Q: The target is an archaeal HTH arsR-type domain-containing protein, with this sequence: MNYFICMDYDMLAFVKDGKYRIKVLQYLRDNPRLSSEIASYLAIKPASTSRILRDLKDKGLVNSISENTRTVLYSLSDKGKKILEVLK

The starting binder is a nanobody, numbered sequentially along its chain: EVQLVESGGGLVQPGGSLRLSCAASGYTSSIDIMGWYRQAPGKGREFVAAITRGGSTTYADSVKGRFTISRDNSKNTVYLQMNSLRAEDTAVYYCAALGGGSYPSLYWGQGTQVTVSS

Predicted complex (target, then binder):
Amino acid sequence: MNYFICMDYDMLAFVKDGKYRIKVLQYLRDNPRLSSEIASYLAIKPASTSRILRDLKDKGLVNSISENTRTVLYSLSDKGKKILEVLK
Amino acid sequence: EVQLVESGGGLVQPGGSLRLSCAASGYTSSIDIMGWYRQAPGKGREFVAAITRGGSTTYADSVKGRFTISRDNSKNTVYLQMNSLRAEDTAVYYCAALGGGSYPSLYWGQGTQVTVSS
């Protein structure tokens, strides 16, 4: 079995270090989600959701498309998918 | 308040192509993102592709390189060009309008059947 994981250990620590980071990545596994959907799913304020998503995006774990700041659709990046497969 | 009508589904052989259309009507100024989802027998509804009014796109991995989403803002219409069709693409395809208005929401069309015969 050839299984290559191109992840550094600092990225795994980053994802594990936070109440919501893993939960957001898991919620995005099957489908993209609006930022408002993510806030509702986590039961937290929009500002807190935006900070979590900004941090995940800065690390290349999620991608987004938007027309405006109110309507942002987030999806799991290839890197984000790989890190979820490693986390057990 | 927003109505979505899909068309263009049908029966096609593996390797073939289809082009789906979805016309939006009603309060269309509230629609920021349009997209396509699909539901195969025995599966949940899965994301296919989305496009913003400005033309930014995202695709499910399973369709990248084979499907292309586009939109004509003057007609409030979104298209899905499906090439290199496979049996696993068989599903009811739903047009979706995402976001917009006072509350972000997800509007659905009634769906159009795509069948890829083996």

A: All the structures and binding outcomes here are computed predictions, not measurements.

Q: The first trial puts valine in place of the binder's Ile33, in CDR1, and leucine in place of Gly99, in CDR3. What happens?

A: Predicted binding is reduced. Ile33 originally rests against the target's Thr71, a loop residue that Gly99 only grazes. The variant cannot be placed reliably on the target, so its contacts offer no explanation and neither change can be singled out. The starting design remains the incumbent, the best so far, on which each trial builds.

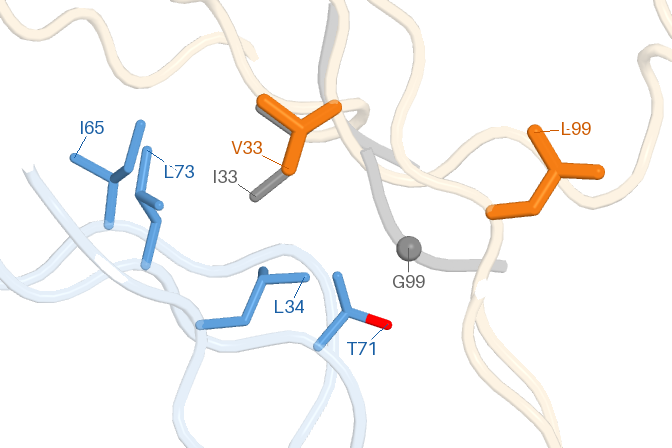
Valine at 33 and leucine at 99 are laid onto the earlier pose near the target's Leu34, Ile65, Thr71 and Leu73, with old side chains gray, new ones orange and target residues blue. Throughout, dashed lines are the polar contacts of just the one model drawn; the text counts only contacts that most of the models share.

Q: What about arginine in place of Ser105, in the binder's CDR3?

A: This also reduces predicted binding. Neither side chain keeps a consistent contact with the target, so the contacts do not say why.

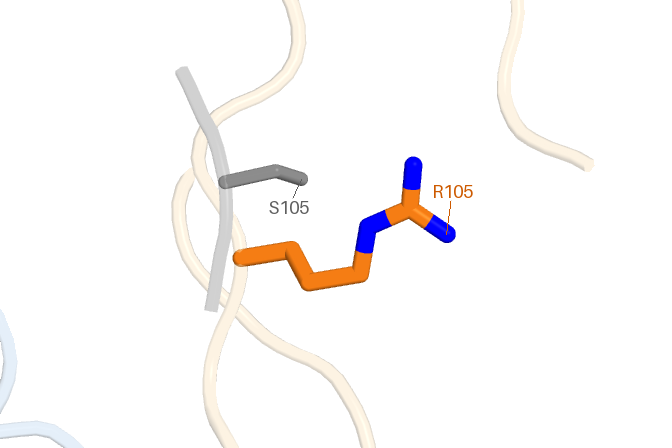
Arginine replaces Ser105, with no target residue near enough to draw.

Q: And phenylalanine in place of the binder's Ile33, with asparagine in place of Pro104 in CDR3?

A: Predicted binding is greatly reduced. In the incumbent, Ile33 meets the target's Thr71 and Pro104 brushes its Leu34 and Ser36, but the variant has no trustworthy pose. A bulky ring might crowd the interface, or losing proline might loosen CDR3. Both are guesses.

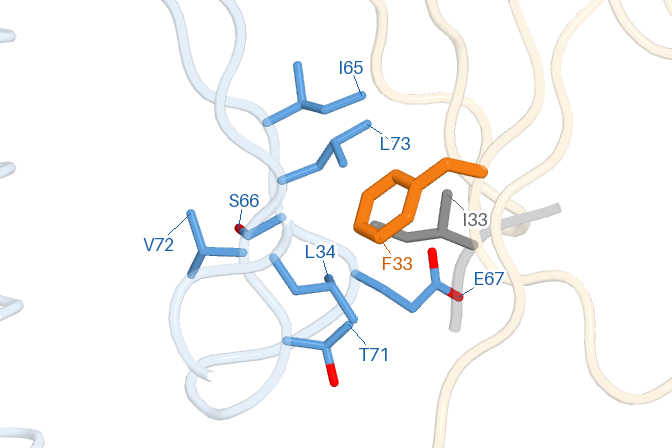
Phenylalanine replaces Ile33 near target residues including Leu34, Ile65, Thr71 and Leu73.

Q: How does leucine in place of Thr58, in the binder's CDR2, fare?

A: Predicted binding is improved. Threonine packs only against the target's Ile65. Leucine keeps that contact and also reaches the target's Leu73 and Ser75, in strands, and Pro32, in a loop. A longer, nonpolar side chain probably covers this largely hydrophobic patch better. The binder's Gly99 also gains a backbone hydrogen bond to the target's Thr71. The design with Leu58 becomes the incumbent.

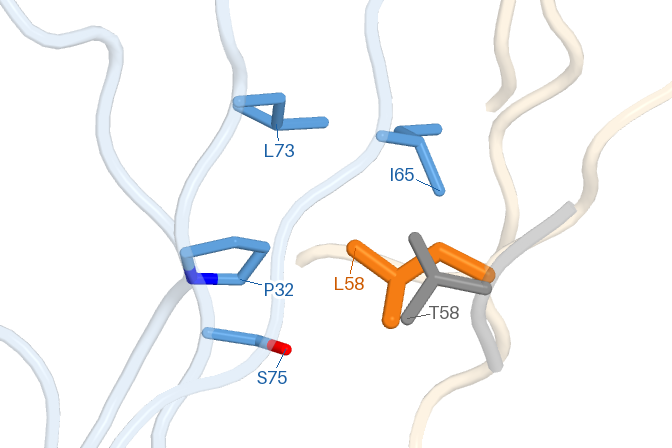
Leucine replaces Thr58 beside the target's Pro32, Ile65, Leu73 and Ser75.

Q: Next come serine in place of Asp32 and leucine in place of Ile33, both in the binder's CDR1.

A: Together they leave predicted binding sharply reduced. Asp32 hydrogen-bonds to the target's Asn68 and Thr71, whereas serine merely lies against its Glu67. Residue 33 moves from the target's Thr71 to Ile65 and Leu73. The pose shifts, and the binder's Arg53 and Gly54 lose contacts with the target's Glu67, as Ser56 does with Ile65. The pair seems to disturb how both CDR1 and CDR2 sit.

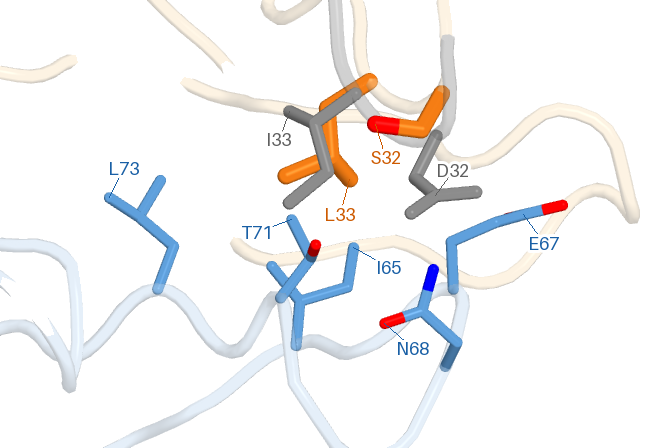
Serine at 32 and leucine at 33 appear with the target's Ile65, Glu67, Asn68, Thr71 and Leu73.

Q: What does proline in place of the binder's Gly99 do?

A: It reduces predicted binding. Glycine's backbone hydrogen bond to the target's Thr71 disappears, and proline holds no lasting contact. Its ring restricts the backbone and leaves no amide hydrogen, which may suit this stretch of CDR3 poorly. Elsewhere the binder's Arg53 gains a salt bridge to the target's Glu67, and Leu98 packs against Thr71, without making up the loss.

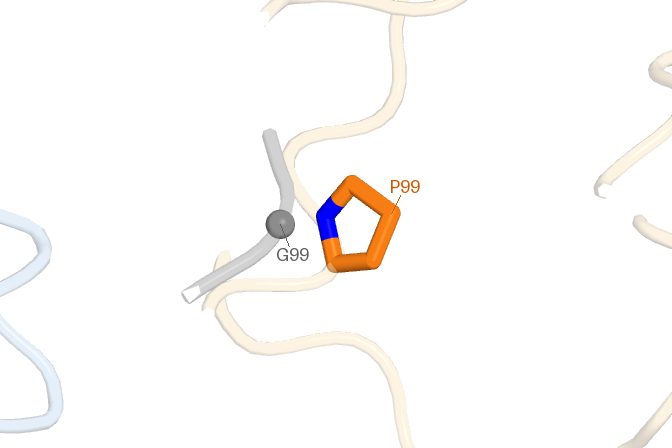
Proline replaces Gly99, with no target residue close enough to show.

Q: Suppose the only change is alanine in place of the binder's Asp32.

A: Predicted binding is reduced. Alanine touches the target's Glu67 and Thr71, and the binder's Ile33 gains contact with the target's Ile65. But a methyl group cannot reproduce aspartate's hydrogen bonds to the target's Asn68 and Thr71, which suggests that they matter more than the added packing.

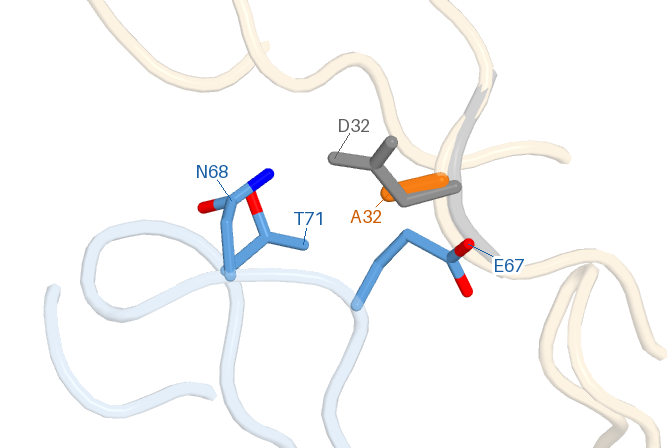
Alanine replaces Asp32 near the target's Glu67, Asn68 and Thr71.

Q: And threonine in place of the binder's Pro104?

A: That leaves predicted binding essentially unchanged. Proline has no dependable target contact in this incumbent, and threonine only skims Ser40 on a target helix, apparently too lightly to matter. The change is not kept.

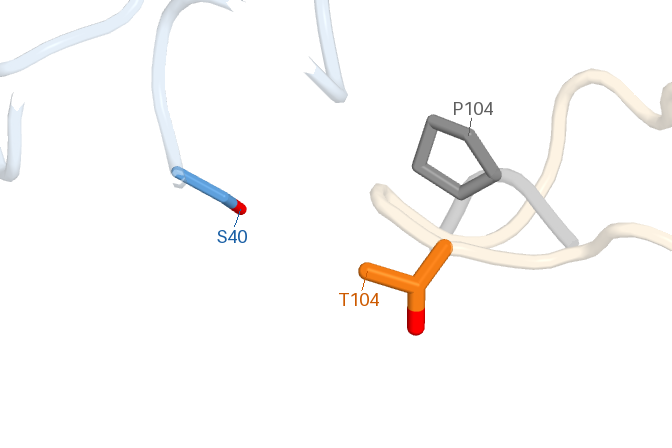
Threonine replaces Pro104 near the target's Ser40, with the old binder laid onto the new pose.

Q: What comes of threonine in place of the binder's Asp32?

A: Predicted binding is heavily reduced. Threonine lies against the target's Glu67 and, despite its hydroxyl, makes neither of aspartate's hydrogen bonds. The binder's Ile33 also loses the target's Thr71, and the framework residue Phe47 loses its backbone hydrogen bond to the target's Asn31. Polarity alone seems insufficient, and the carboxylate's shape or charge may be what fits.

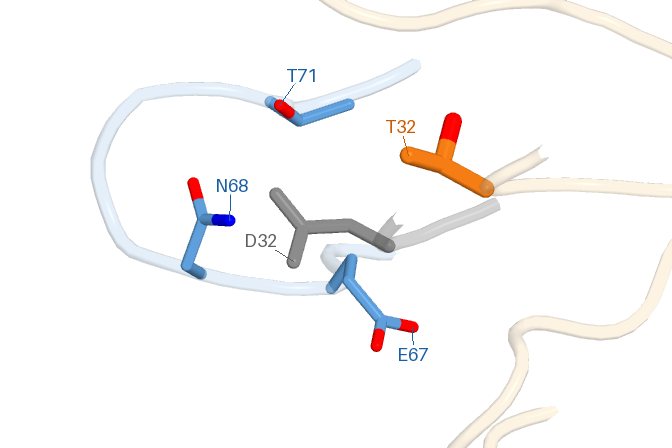
Threonine replaces Asp32 beside the target's Glu67, Asn68 and Thr71.

Q: How about methionine in place of Leu98, in the binder's CDR3?

A: With methionine, predicted binding is improved. Leucine makes only glancing contact with the target's Leu34 and Thr71 in this incumbent, while methionine packs against its Leu34 and Leu73. The longer, flexible chain plausibly settles against these hydrophobic residues more easily than a branched one. The gain comes even though the binder's Gly99 loses its hydrogen bond to the target's Thr71. The new incumbent carries Leu58 and Met98.

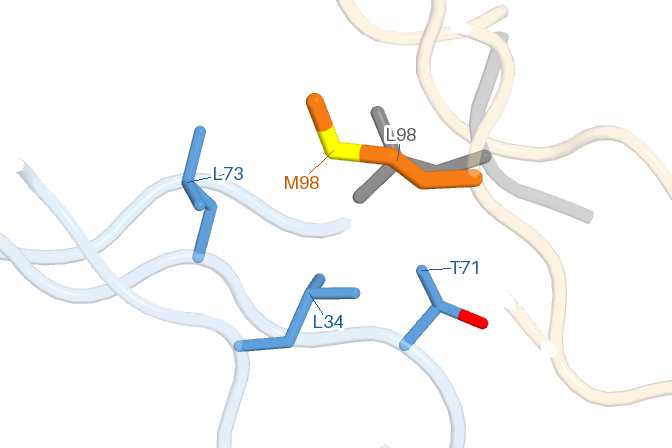
Methionine replaces Leu98 near the target's Leu34, Thr71 and Leu73.

Q: Now the binder has histidine in place of Ile33 and isoleucine in place of Met98.

A: The result is much reduced predicted binding. Histidine keeps the packing against the target's Thr71 and adds a hydrogen bond to its backbone, while isoleucine retains the target's Leu34 but misses Leu73. The binder's Arg45 loses a backbone hydrogen bond to the target's Asn31, and its Ser56 leaves the target's Ile65. Shorter reach at 98 may contribute, but the two changes cannot be separated.

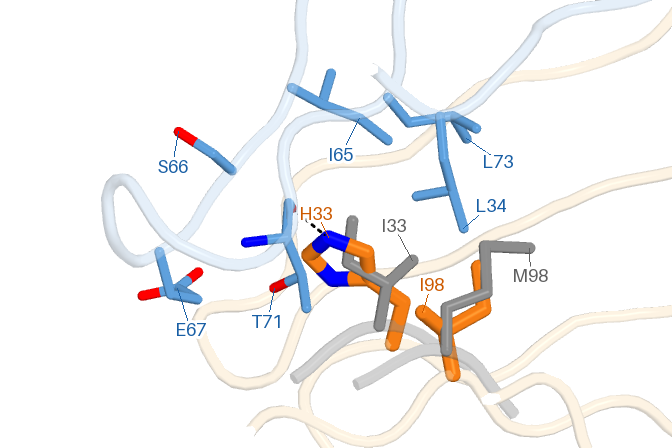
Histidine at 33 and isoleucine at 98 appear among target residues including Leu34, Thr71 and Leu73.

Q: What follows from leucine in place of the binder's Asp32?

A: Predicted binding is reduced. Leucine resembles aspartate in shape and still packs against the target's Thr71, but cannot hydrogen-bond to it or to Asn68. Every replacement tried here loses those bonds, so they are the likely reason aspartate is favored.

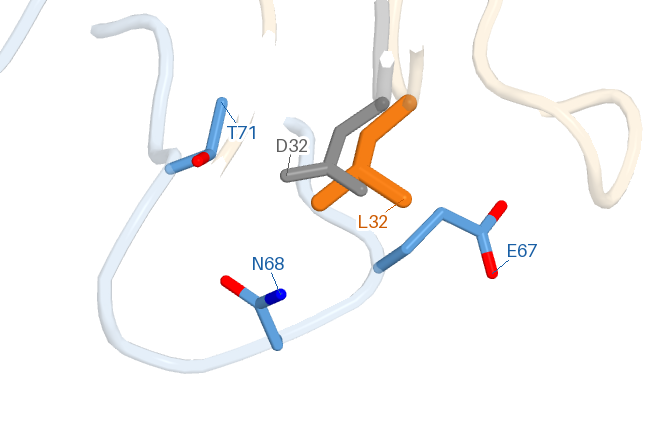
Leucine replaces Asp32 near the target's Glu67, Asn68 and Thr71.

Q: And leucine in place of Gly54, in the binder's CDR2?

A: Predicted binding is about the same. The backbone hydrogen bond to the target's Glu67 survives, and leucine adds packing against that residue. There seems to be room, but little to gain from setting a nonpolar group beside a charged one. Glycine stays.

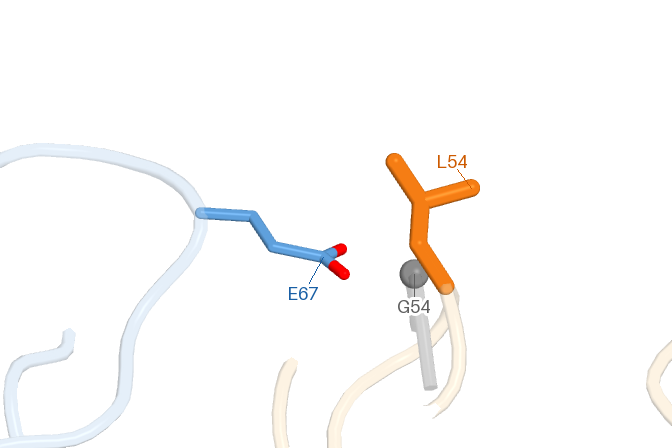
Leucine replaces Gly54 next to the target's Glu67.

Q: What is the effect of histidine in place of the binder's Gly99?

A: Predicted binding is effectively unchanged. Histidine, like glycine, only grazes the target's Thr71, and the binder's Thr52 stops packing against the target's Glu67 at no evident cost. Position 99 can apparently accept a larger side chain, but the incumbent stands.

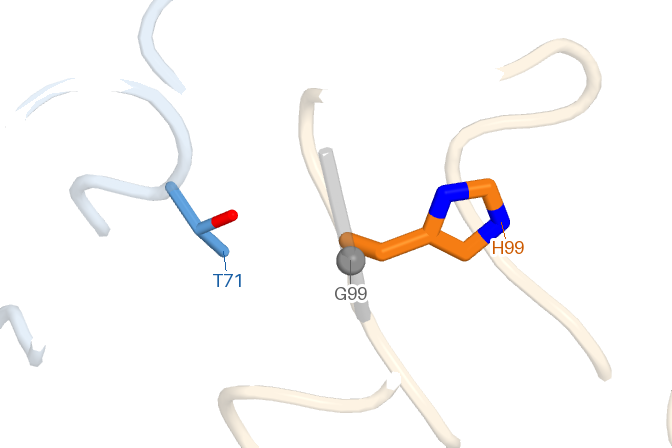
Histidine replaces Gly99 near the target's Thr71.

Q: Consider aspartate in place of both Gly54 and Ser56 in the binder's CDR2.

A: Overall, predicted binding is unchanged. Residue 54 loses its backbone hydrogen bond to the target's Glu67 and brings a like charge near it, while residue 56 loosens its contact with the target's Ile65. The binder's Thr52 also lets go of Glu67, and its Asp61 nears the target's similarly charged Asp78. However, the binder's Asp32 now packs against Glu67 and its Arg53 makes a backbone hydrogen bond there, perhaps compensating. Neither change is carried forward.

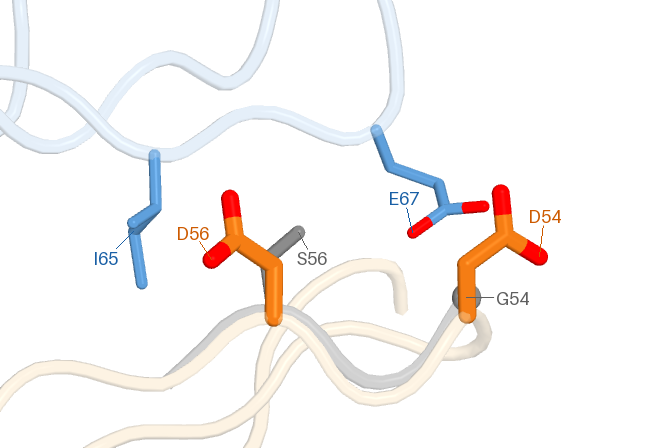
Aspartates replace Gly54 and Ser56 near the target's Ile65 and Glu67.

Q: What about asparagine in place of the binder's Gly54, with tryptophan in place of Leu58?

A: Predicted binding is strongly reduced. Asparagine keeps the backbone hydrogen bond to the target's Glu67 and adds side-chain bonding and packing. Tryptophan retains the target's Ser75 but trades Pro32 and Leu73 for Asn63, Ser64 and Ile65. Elsewhere the binder's Arg53 gains a backbone hydrogen bond to Glu67, and its Thr52 loses the target's Ser66. Since position 54 tolerates other replacements, an oversized ring at 58 is the likelier cause, though it is not tested alone.

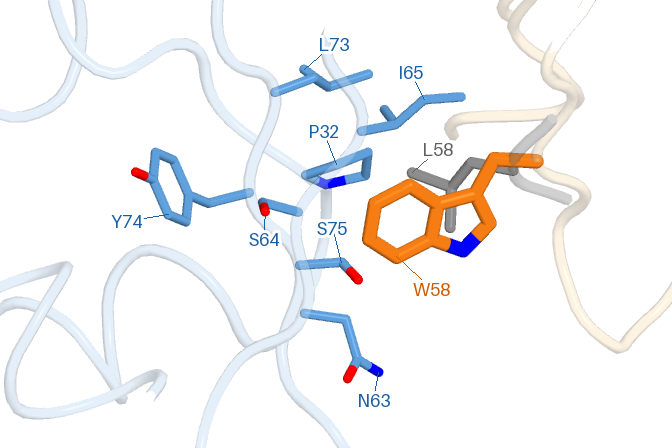
Tryptophan replaces Leu58 among target residues including Pro32, Asn63, Ser64, Ile65, Leu73 and Ser75.

Q: How does tyrosine in place of Gly100, in the binder's CDR3, turn out?

A: There is no real change in predicted binding. The backbone hydrogen bond to the target's Thr71 persists and the ring packs against its Arg70. The binder's Asp61 also approaches the target's Asp78, and that repulsion might offset any benefit. Tyrosine is not retained.

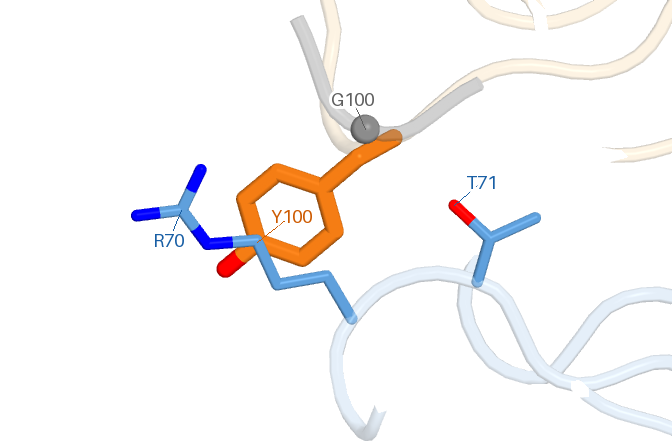
Tyrosine replaces Gly100 beside the target's Arg70 and Thr71.

Q: And valine in place of Gly55, in the binder's CDR2?

A: Predicted binding holds level. Glycine scarcely reaches the target's Glu67 and valine has no regular contact, so this position probably contributes little. The incumbent is the same.

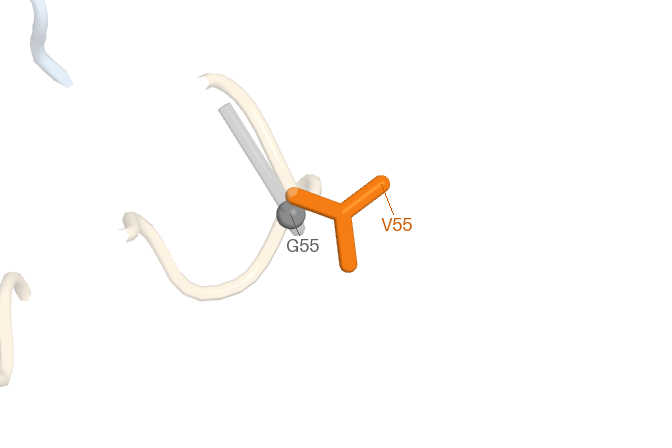
Valine replaces Gly55, with no target residue within drawing range.

Q: What happens with arginine in place of Ser105 and histidine in place of Leu106, in the binder's CDR3?

A: Predicted binding is improved, and both changes enter the incumbent. In the previous incumbent, Ser105 hydrogen-bonds to Ser36 on a target helix, whereas arginine only brushes the target's Leu34. Residue 106 goes from grazing the target's Glu37 to packing against Leu34, a plausible partner for a flat ring. Arginine alone reduces predicted binding in the starting design, which hints at histidine, but the backgrounds differ and the credit belongs to the pair.

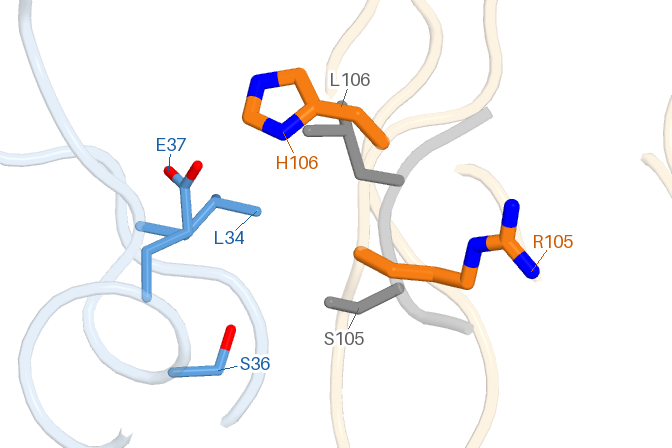
Arginine at 105 and histidine at 106 appear with the target's Leu34, Ser36 and Glu37.

Q: Which design is best overall?

A: This incumbent, carrying Leu58, Met98, Arg105 and His106. Its predicted binding is greatly improved over the start, and its interface is modelled with confidence. Its sequence is: EVQLVESGGGLVQPGGSLRLSCAASGYTSSIDIMGWYRQAPGKGREFVAAITRGGSTLYADSVKGRFTISRDNSKNTVYLQMNSLRAEDTAVYYCAAMGGGSYPRHYWGQGTQVTVSS

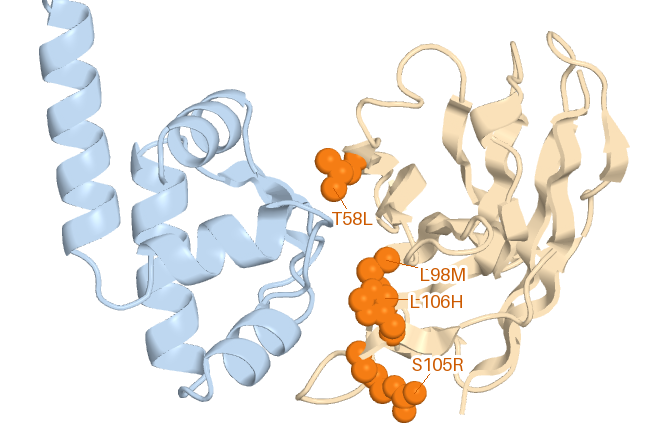
The whole final complex shows the target in pale blue, the binder in pale orange and the side chains that differ from the start as orange spheres.

Q: What does this target want from a binder?

A: The predictions favor hydrophobic packing of the right size alongside particular hydrogen bonds. At binder position 58, leucine covers the target's Pro32, Leu73 and Ser75. At 98, flexible methionine reaches the target's Leu34 and Leu73, and His106, introduced with Arg105, also meets Leu34. At 32, aspartate is preferred for its bonds to the target's Asn68 and Thr71, with Ile33 packing against Thr71 beside it.

Around this core, the binder's Thr52 and Gly54 hydrogen-bond to the target's Glu67, and its Tyr103 and Pro104 to Ser36. In the framework, Arg45 and Phe47 make backbone hydrogen bonds to the target's Asn31, and Asp61 forms a salt bridge with its Lys81.

The predictions argue against replacing the binder's Asp32 or putting proline at 99. They also discourage altering Ile33, or using tryptophan at 58 or isoleucine at 98, though that evidence comes only from paired changes. Extra bulk at 54, 55, 99 or 100 can be tolerated but brings no predicted gain.